Tuning an antibody Fv against a DUF2642 protein

The target is a DUF2642 domain-containing protein from Paenibacillus.

Target sequence: MNLMDRLAQHVKHEVMLQAEGFASEAGMLQKVGKRFIRVSDQYFVPHTLHEIVLLNGPRKQGAASVSLRTTYGGSFSAELVKVGTDFAEVVVSREAARTKQWVLIPLARVISIEETG

Starting Fv, with VH and VL each numbered sequentially: VH: DVQLQESGPSLVKPSQTLSLTCSVTGDSFKKEYWSWIRKFPGNRLEYMGYVDSDGDSDYNPSLKSRISITRDTSKNQYYLDLNSVTTEDTATYYCANSFFEYWGQGTLVTVSA VL: DIVLTQSPATLSVTPGNSVSLSCRASQSIDRSLHWYQQKSHESPRLLIKYVSYLESGIPSRFRGRGRGTRFRLSINSVETEDFGMYFCQQSQDSPYTFGGGTKLEIK

Predicted complex (target, then binder):
């Protein structure tokens, strides 16, 4: 499963998008094309994003604790859910928001994944 | 256009395994994640778990020792097996996609000696 | 597990009047709350997703609001077809959980 296929499962559901100098509000994923998505009437290229937060849908508690090293924000701890052909799916606990987030990260943004638990 | 239909026994004896099948129509079966939900007498709904498009499953921790959810993509079917049932497992069982947008009609399963 | 508490358990209303149903979460679920209707002998029906997005085909008299731990479903000018059970459901954390339901019945 690649990133665009995983996102296609979330059409008509909310996501949040994060990139360099940019963080969207929660918005409805309206369309998934070959290289772009439309969220709240704006077009984005998912592989240029840092993170895509899934706000509903099938969820699995992470099977392994990992440390992710990223190109955009250093290293952080997460629970690894799966590694697709071009993305990682993780669960991250956000202390400031006091919530768990299910996040898709393009592998182009991932330097390494190291199991810690 | 997606339709779901539960099938299986309506009566199961205590200590046996409850086994249900969900038949899915439409082209989305392969790519969707498929769930089971049950409704107890008294209108309490419980999410049971799902099977993903790769055949991997995740379960409500309250059921993890007794539950198996599997799929057969060649038949457009997915299955619930619940082991070691008691009268507390008497409920209406629903299949649904994992966004809970499409639901089967539900099947009442009674666990009784 | 995140507990959703719905109140009241039963709400009696005369058609034409408006009602509001409550759902409270045991911890913040931000906007990851969804509402379902279930009439007698029917399957649950998704009404509203993410607090406020009406599902296709749902009448505009249904409205959701809230954020965090406190949520409400409002039905403006209740019609006879609206009687039944209403459930909230959270998708913030696994396992997904449902509220205990509110029965909307004719007064």
């Amino acid at each position: 499963m690649n990133l665009m296929d995983r996102l296609a499962q979330h059409v008509k559901h909310e996501v949040m998008l994060q990139a360099e100098g940019f963080a969207s509000e929660a918005g409805m994923l309206q369309k998934v094309g070959k290289r772009f998505i439309r969220v709240s009437d704006q077009y984005f290229v998912p592989h240029t994003l840092h993170e895509i937060v899934l706000l509903n849908g099938p969820r699995k508690q992470g099977a392994a604790s990992v440390s992710l090293r990223t190109t955009y924000g250093g290293s952080f701890s997460a629970e690894l859910v799966k590694v697709g052909t071009d993305f990682a799916e993780v669960v991250v606990s956000r202390e400031a928001a006091r919530t768990k987030q299910w996040v898709l990260i393009p592998l182009a943004r991932v330097i390494s994944i190291e199991e810690t638990g | 256009d997606v339709q779901l239909q539960e099938s299986g026994p309506s009566l199961v004896k205590p200590s046996q395994t409850l086994s249900l099948t969900c038949s899915v129509t439409g082209d989305s079966f392969k790519k969707e994640y498929w769930s089971w939900i049950r409704k107890f007498p008294g209108n309490r709904l419980e999410y049971m778990g799902y099977v993903d498009s790769d055949g991997d499953s995740d379960y409500n921790p309250s059921l993890k020792s007794r539950i198996s959810i599997t799929r057969d993509t060649s038949k457009n079917q997915y299955y619930l097996d619940l082991n070691s049932v008691t009268t507390e497992d008497t409920a209406t069982y629903y299949c649904a996609n994992s966004f809970f947008e499409y639901w089967g009609q539900g099947t009442l399963v009674t666990v009784s000696a | 597990d995140i507990v959703l508490t719905q109140s009241p358990a039963t709400l009696s209303v005369t058609p034409g009047n408006s009602v509001s149903l409550s759902c409270r979460a045991s911890q913040s679920i931000d906007r990851s709350l969804h509402w379902y209707q279930q009439k007698s002998h029917e399957s649950p029906r998704l009404l509203i997703k993410y607090v406020s997005y009406l599902e296709s085909g749902i009448p505009s008299r249904f409205r959701g609001r809230g954020r965090g731990t406190r949520f409400r479903l409002s039905i403006n000018s209740v019609e006879t077809e609206d009687f039944g059970m209403y459930f909230c459901q959270q998708s913030q954390d696994s396992p997904y959980t449902f509220g205990g339901g509110t029965k909307l019945e004719i007064k």

All structures and binding outcomes here are computed predictions, not measurements.

Problem: Is the VL S94N, Y96L mutant predicted to bind more or less avidly than the starting design?

Solution: Less avidly. In CDR-L3, Ser94 rests against target Gln61, while Tyr96 lies on target Gly57 and Arg59 and hydrogen-bonds to the Gly57 backbone. Leucine cannot make that bond, but the mutant's placement is uncertain and either substitution could be responsible.

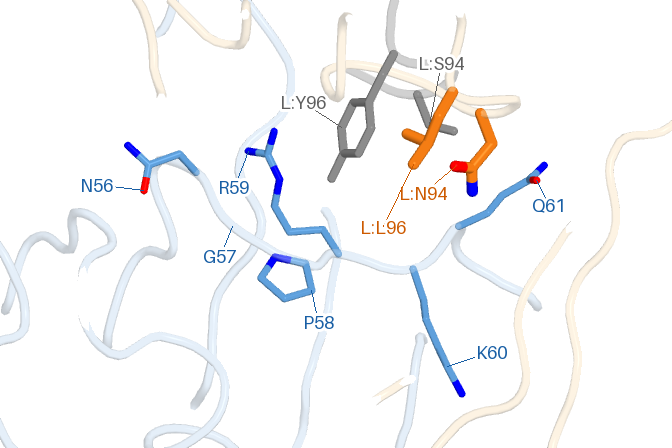
VL S94N and Y96L near target Gly57, Arg59 and Gln61, with old side chains gray, new ones orange and target residues blue. Only one of the repeated predictions is pictured each time, with dashes for its possible hydrogen bonds; the discussion ignores those that don't recur across predictions.

Problem: Will VH F99K and VL R31Y strengthen predicted binding?

Solution: No, they weaken it greatly. Phe99 in CDR-H3 nestles against target His10, His13, Asn56 and Gly57, and Arg31 in CDR-L1 forms a salt bridge with target Glu14. No reliable complex emerges, plausibly because lysine replaces a flat ring with a flexible, charged chain and tyrosine removes the charge pairing.

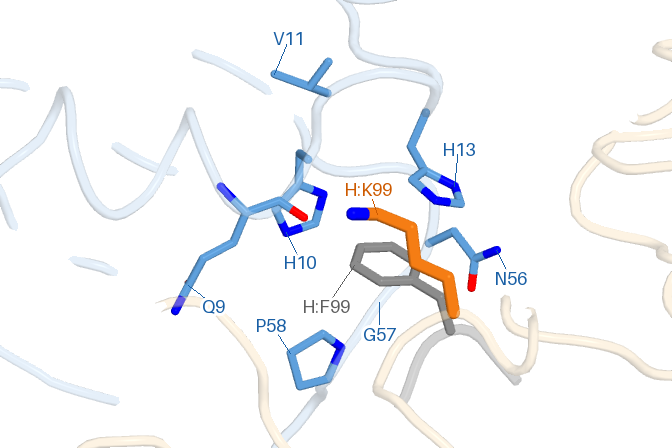
VH F99K overlaid on the earlier pose, near target His10, His13 and Asn56.

Problem: Would you expect VH F99V and VL S28G to destabilise the complex?

Solution: Yes, the predicted destabilisation is large, and the binding geometry is unresolved. Ser28 in CDR-L1 only grazes target Thr99, so suspicion falls on valine, which is hydrophobic but probably too short to cover the same surface as Phe99.

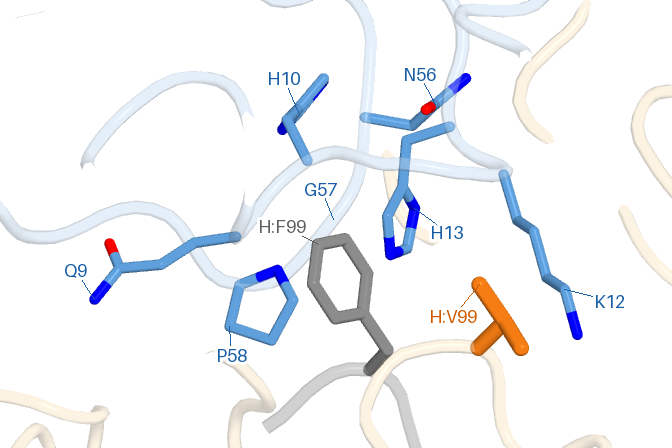
VH F99V near target His10, His13 and Asn56.

Problem: Do VH Y50W with VL S91K and Y96W make the modelled binding better?

Solution: No, it gets worse. VH Tyr50 in CDR-H2 sits against target Pro58, and Ser91 in CDR-L3 hydrogen-bonds to target Asn56 and, through its backbone, Arg59. All three replacements are larger and may crowd this target loop, though there is no dependable pose to confirm it.

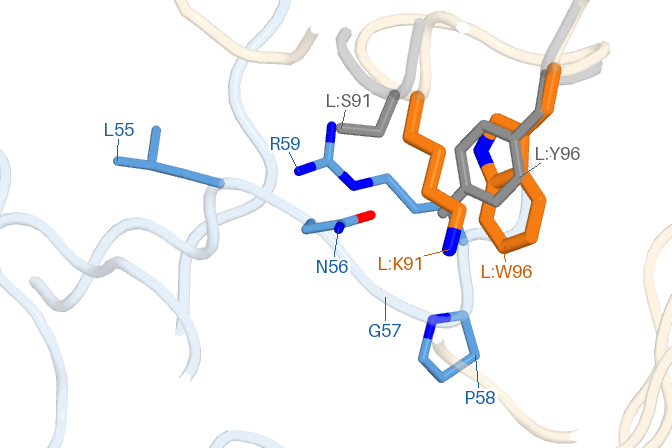
VL Y96W and S91K overlaid on the earlier pose, beside target Asn56 to Arg59.

Problem: Are VH S98G and VL S94W predicted to bring a gain of affinity?

Solution: No, they reduce it. Ser98 in CDR-H3 touches target Pro58, and glycine gives up that side chain, while tryptophan adds bulk beside target Gln61. With the mutant's position unsettled, neither explanation can be singled out.

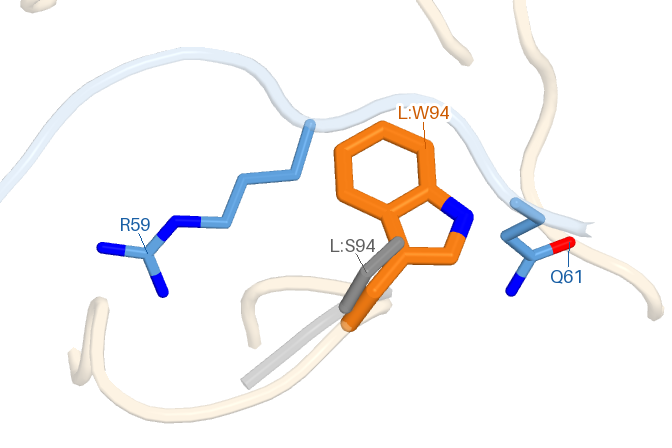
VL S94W near target Arg59 and Gln61.

Problem: What is the predicted effect of VH Y50R with VL S91D and Y96S?

Solution: Strongly unfavourable, with no trustworthy docking. The tyrosine rings against target Gly57, Pro58 and Arg59 both go, and new charges arrive beside that loop. Lost packing and poorly accommodated charge may both contribute.

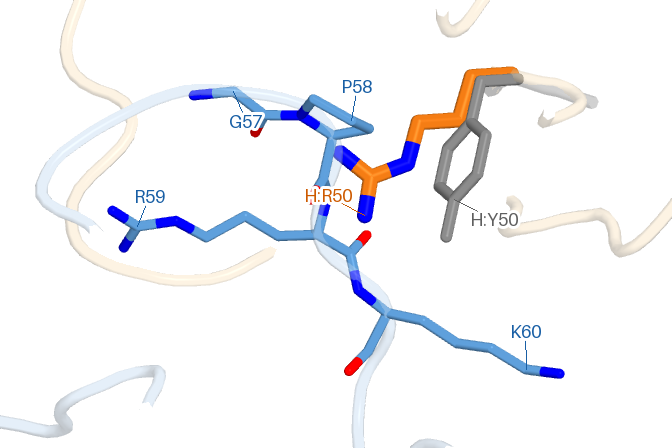
VH Y50R overlaid on the earlier pose, near target Pro58 and Lys60.

Problem: Is the VH Y33V, VL S91Q mutant expected to bind more or less avidly than the running best?

Solution: Less avidly. Tyr33 in CDR-H1 leans on target Gln9 and Pro58, which valine may struggle to reach, and glutamine may be too long for Ser91's place beside target Asn56. The model leaves the new contacts uncertain.

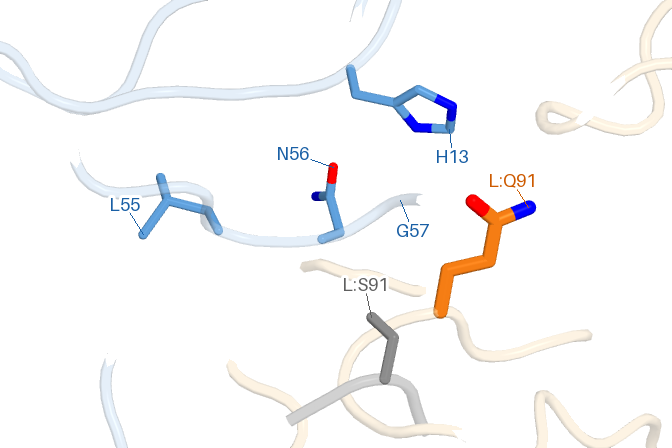
VL S91Q near target Leu55, Asn56 and Gly57.

Problem: Will VH Y50Q with VL Q92Y and Y96E strengthen predicted binding?

Solution: Yes, and this mutant becomes the running best. Gln50 still meets target Pro58. Tyr92 in CDR-L3 keeps the contact with target Thr99 but loses a hydrogen bond to the Lys100 backbone, and Glu96 only brushes the loop that Tyr96 held. VL Tyr50 and Tyr53 also lose hydrogen bonds to target Glu14.

These local changes do not explain the gain. The compensation may come from VH Tyr33, which now hydrogen-bonds to target Arg6 and His10 and presses against His10.

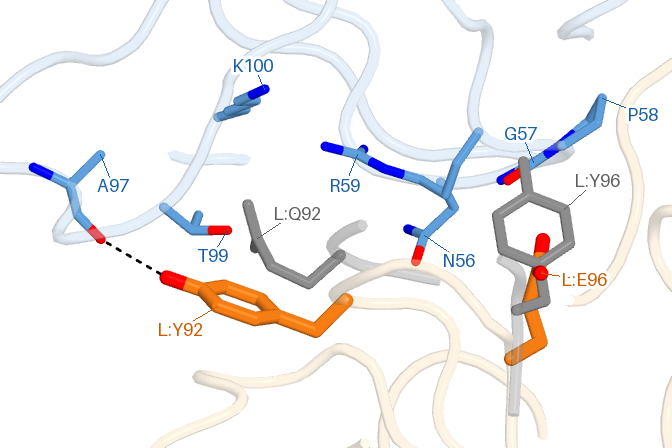
VL Q92Y and Y96E near target Gly57, Arg59, Thr99 and Lys100.

Problem: Would you expect VH Y33K with VL Y53L and Y92A to destabilise the complex?

Solution: Yes, severely, and the prediction settles on no clear pose. Tyr33 by now hydrogen-bonds to target Arg6, Gln9 and His10 and reaches Pro58 and Trp102, a combination lysine is unlikely to reproduce. The rings of Tyr53 in CDR-L2, on target Met28, and Tyr92, on target Thr99, disappear too.

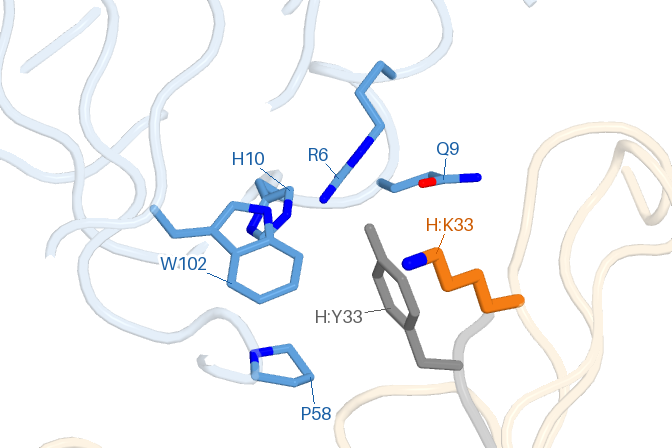
VH Y33K near target Arg6, Gln9, His10 and Trp102.

Problem: Do VH Q50Y with VL S94F and E96L make the modelled binding better?

Solution: No, it gets far worse. Tyrosine returns beside target Pro58, phenylalanine replaces a serine now touching target Arg59, and leucine replaces the loosely engaged glutamate. Crowding is possible, but the arrangement is too uncertain to identify a cause.

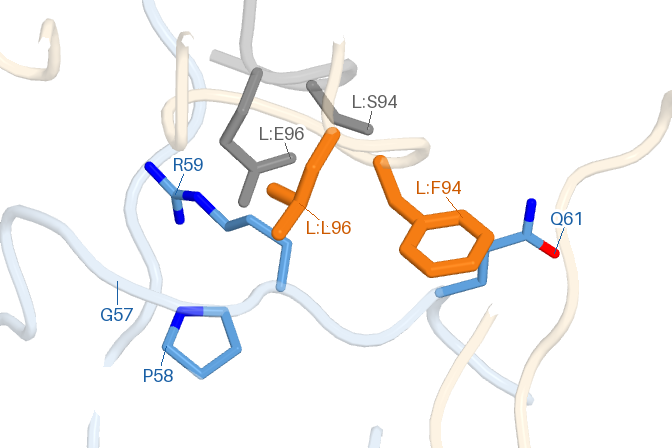
VL S94F and E96L near target Pro58, Arg59 and Gln61.

Problem: Are VH D58I and VL Y53W predicted to bring a gain of affinity?

Solution: No, they reduce it. Asp58 in CDR-H2 forms a salt bridge with target Lys60 and a hydrogen bond to the Gln61 backbone, whereas isoleucine merely rests against Lys60. Trp53 touches target Glu14 as well as Met28, and VH Phe99 reaches target Pro58, but VL Tyr50 loses its hydrogen bond to target Asn56. The extra packing apparently fails to repay the lost polar contacts.

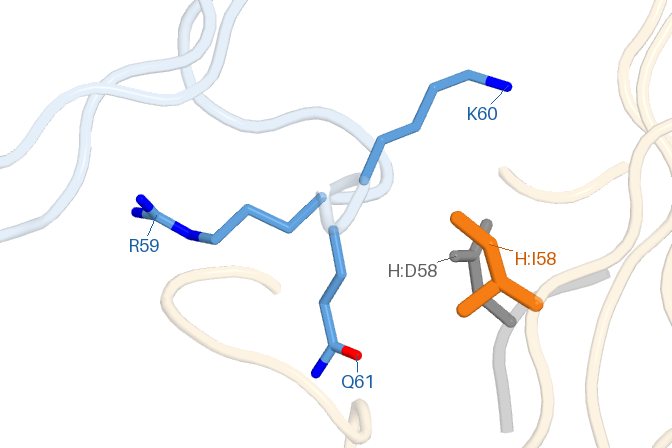
VH D58I near target Lys60 and Gln61.

Problem: What is the predicted effect of VH Y33L, D58R and F99L?

Solution: Strongly unfavourable, with no well-defined complex. The leucines remove both rings bordering target His10, along with Tyr33's hydrogen-bonding hydroxyl. Arginine also puts a positive charge where Asp58 pairs with target Lys60, inviting repulsion.

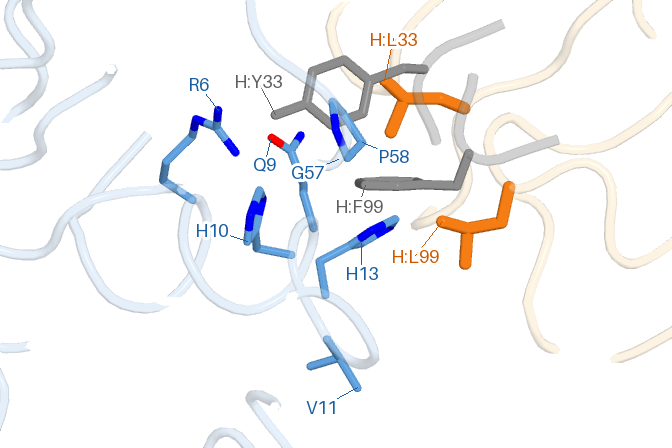
VH Y33L and F99L near target Gln9, His10 and His13.

Problem: Is the VH D52E, F99N mutant expected to bind more or less avidly than the running best?

Solution: Much less avidly, and its pose is doubtful. Asp52 in CDR-H2 pairs with target Lys60, and glutamate keeps the charge with a longer reach. Asparagine is the more drastic change, leaving a small polar group where Phe99 covers target His10, His13 and Gly57.

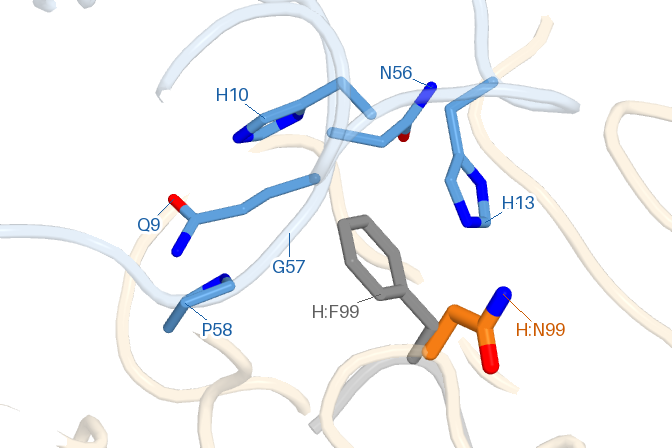
VH F99N overlaid on the earlier pose, near target His10, His13 and Gly57.

Problem: Will VL R31E and D93N strengthen predicted binding?

Solution: No, they weaken it greatly. Glu31 would face target Glu14 with a like charge in place of a salt bridge. Asp93 in CDR-L3 only skims target Arg59 and Thr99, so the charge reversal is the likelier cause, although no reliable pose confirms this.

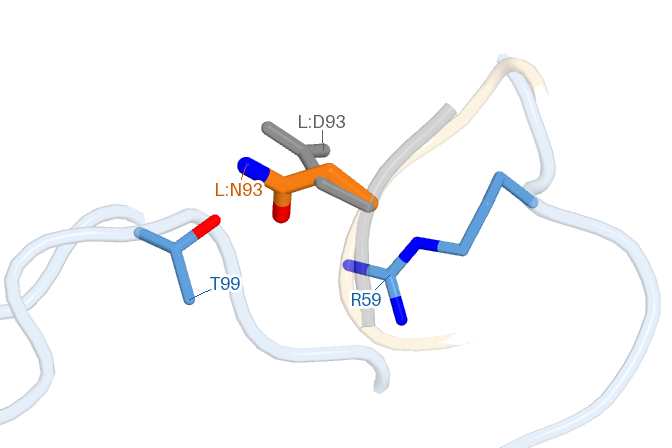
VL D93N overlaid on the earlier pose, near target Arg59 and Thr99.

Problem: Would you expect VL S32T and S91G to destabilise the complex?

Solution: No, it is predicted to be stabilised, and this becomes the running best. Both serines give up hydrogen bonds to target Asn56. Thr32 in CDR-L1 fits against that residue instead, and the Gly91 backbone bonds to target Arg59. VL His34 regains a hydrogen bond to Asn56, and VL Tyr50 one to the target Glu14 backbone. Removing the side chain at 91 may let the loop settle, consistent with the poorer mutants carrying lysine, aspartate or glutamine there.

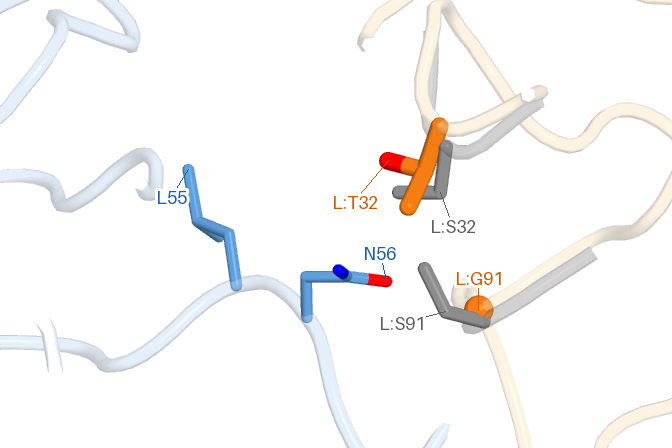
VL S91G and S32T near target Leu55 and Asn56.

Problem: Do VH Q50Y with VL Y92S and E96L make the modelled binding better?

Solution: Yes, and all three carry into the new running best. Tyr50 stays against target Pro58 and adds a hydrogen bond to the Lys60 backbone. Ser92 lets go of target Thr99 but retains a backbone bond to Arg59, and Leu96 sits against target Gly57 and Pro58, which Glu96 hardly reached. VH Phe99 picks up target Asn56 and VL Ser94 target Gln61, while VH Asp52 loses its salt bridge to Lys60.

Q50Y and E96L fared badly earlier alongside S94F, so their value seems to depend on the neighbours at VL 32, 91, 92 and 94.

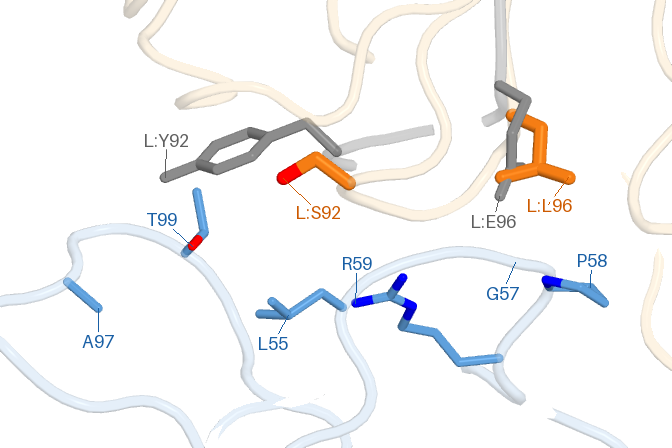
VL Y92S and E96L near target Gly57, Pro58, Arg59 and Thr99.

Problem: Are VH E32G and E101D with VL S94F predicted to bring a gain of affinity?

Solution: No, they reduce it. In CDR-H1, Glu32 has no lasting target contact and Gly32 only grazes Gln9. The shorter Asp101 in CDR-H3 loses Glu101's hydrogen bond to target His13. Phe94 spreads over target Pro58, Arg59 and Gln61, trading a hydrogen bond with the Arg59 backbone for one with Gln61. VL Asp93 gains a salt bridge to Arg59, but Gly91 loses its bond there and Leu96 leaves Pro58. The new contacts seemingly cost more than they add.

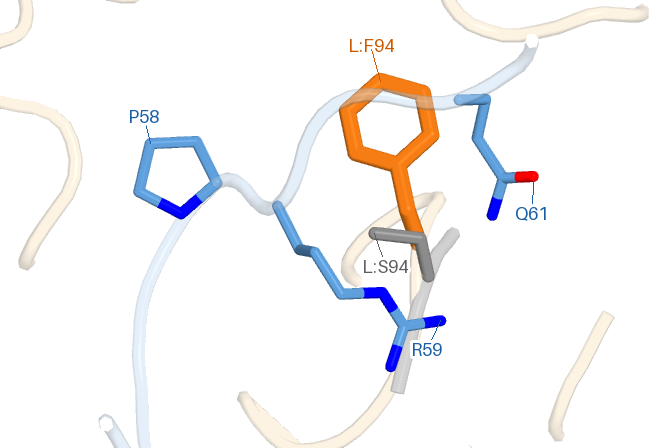
VL S94F near target Pro58, Arg59 and Gln61.

The best design overall carries VL S32T, S91G, Q92S and Y96L, with VH back at its starting sequence. It is predicted to bind far better than the start, through a confidently modelled interface.

Final design: VH: DVQLQESGPSLVKPSQTLSLTCSVTGDSFKKEYWSWIRKFPGNRLEYMGYVDSDGDSDYNPSLKSRISITRDTSKNQYYLDLNSVTTEDTATYYCANSFFEYWGQGTLVTVSA VL: DIVLTQSPATLSVTPGNSVSLSCRASQSIDRTLHWYQQKSHESPRLLIKYVSYLESGIPSRFRGRGRGTRFRLSINSVETEDFGMYFCQQGSDSPLTFGGGTKLEIK

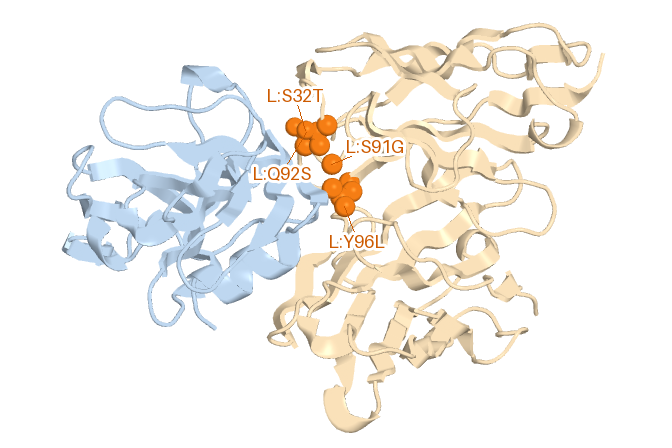
The whole final complex, with the target pale blue, the binder pale orange and side chains that differ from the start as orange spheres.

Since substitutions always came in groups, the preferences at single positions are inferences. The predictions favor aromatic side chains at VH 33 and 99: tyrosine to pack and hydrogen-bond along target Arg6, Gln9 and His10, and phenylalanine to span His10, His13, Asn56 and Gly57. Every mutant replacing either one fares worse. VL Tyr50, never substituted, holds target His13, Glu14 and Asn56.

Around the target's Asn56 to Gln61 loop, the predictions favor tyrosine at VH 50 with compact VL residues: Thr32, Gly91, Ser92, Ser94 and a hydrophobic Leu96. They also favor keeping acidic VH Asp52 and Asp54 by target Lys82, Asp58 by Lys60 and Glu101 by His13. VL Arg31 looks worth retaining, although its salt bridge is absent from the final model. What they disfavor is bulk at VL 91 or 94, loss of the rings at VH 33 and 99, and like charges facing target Glu14 or Lys60.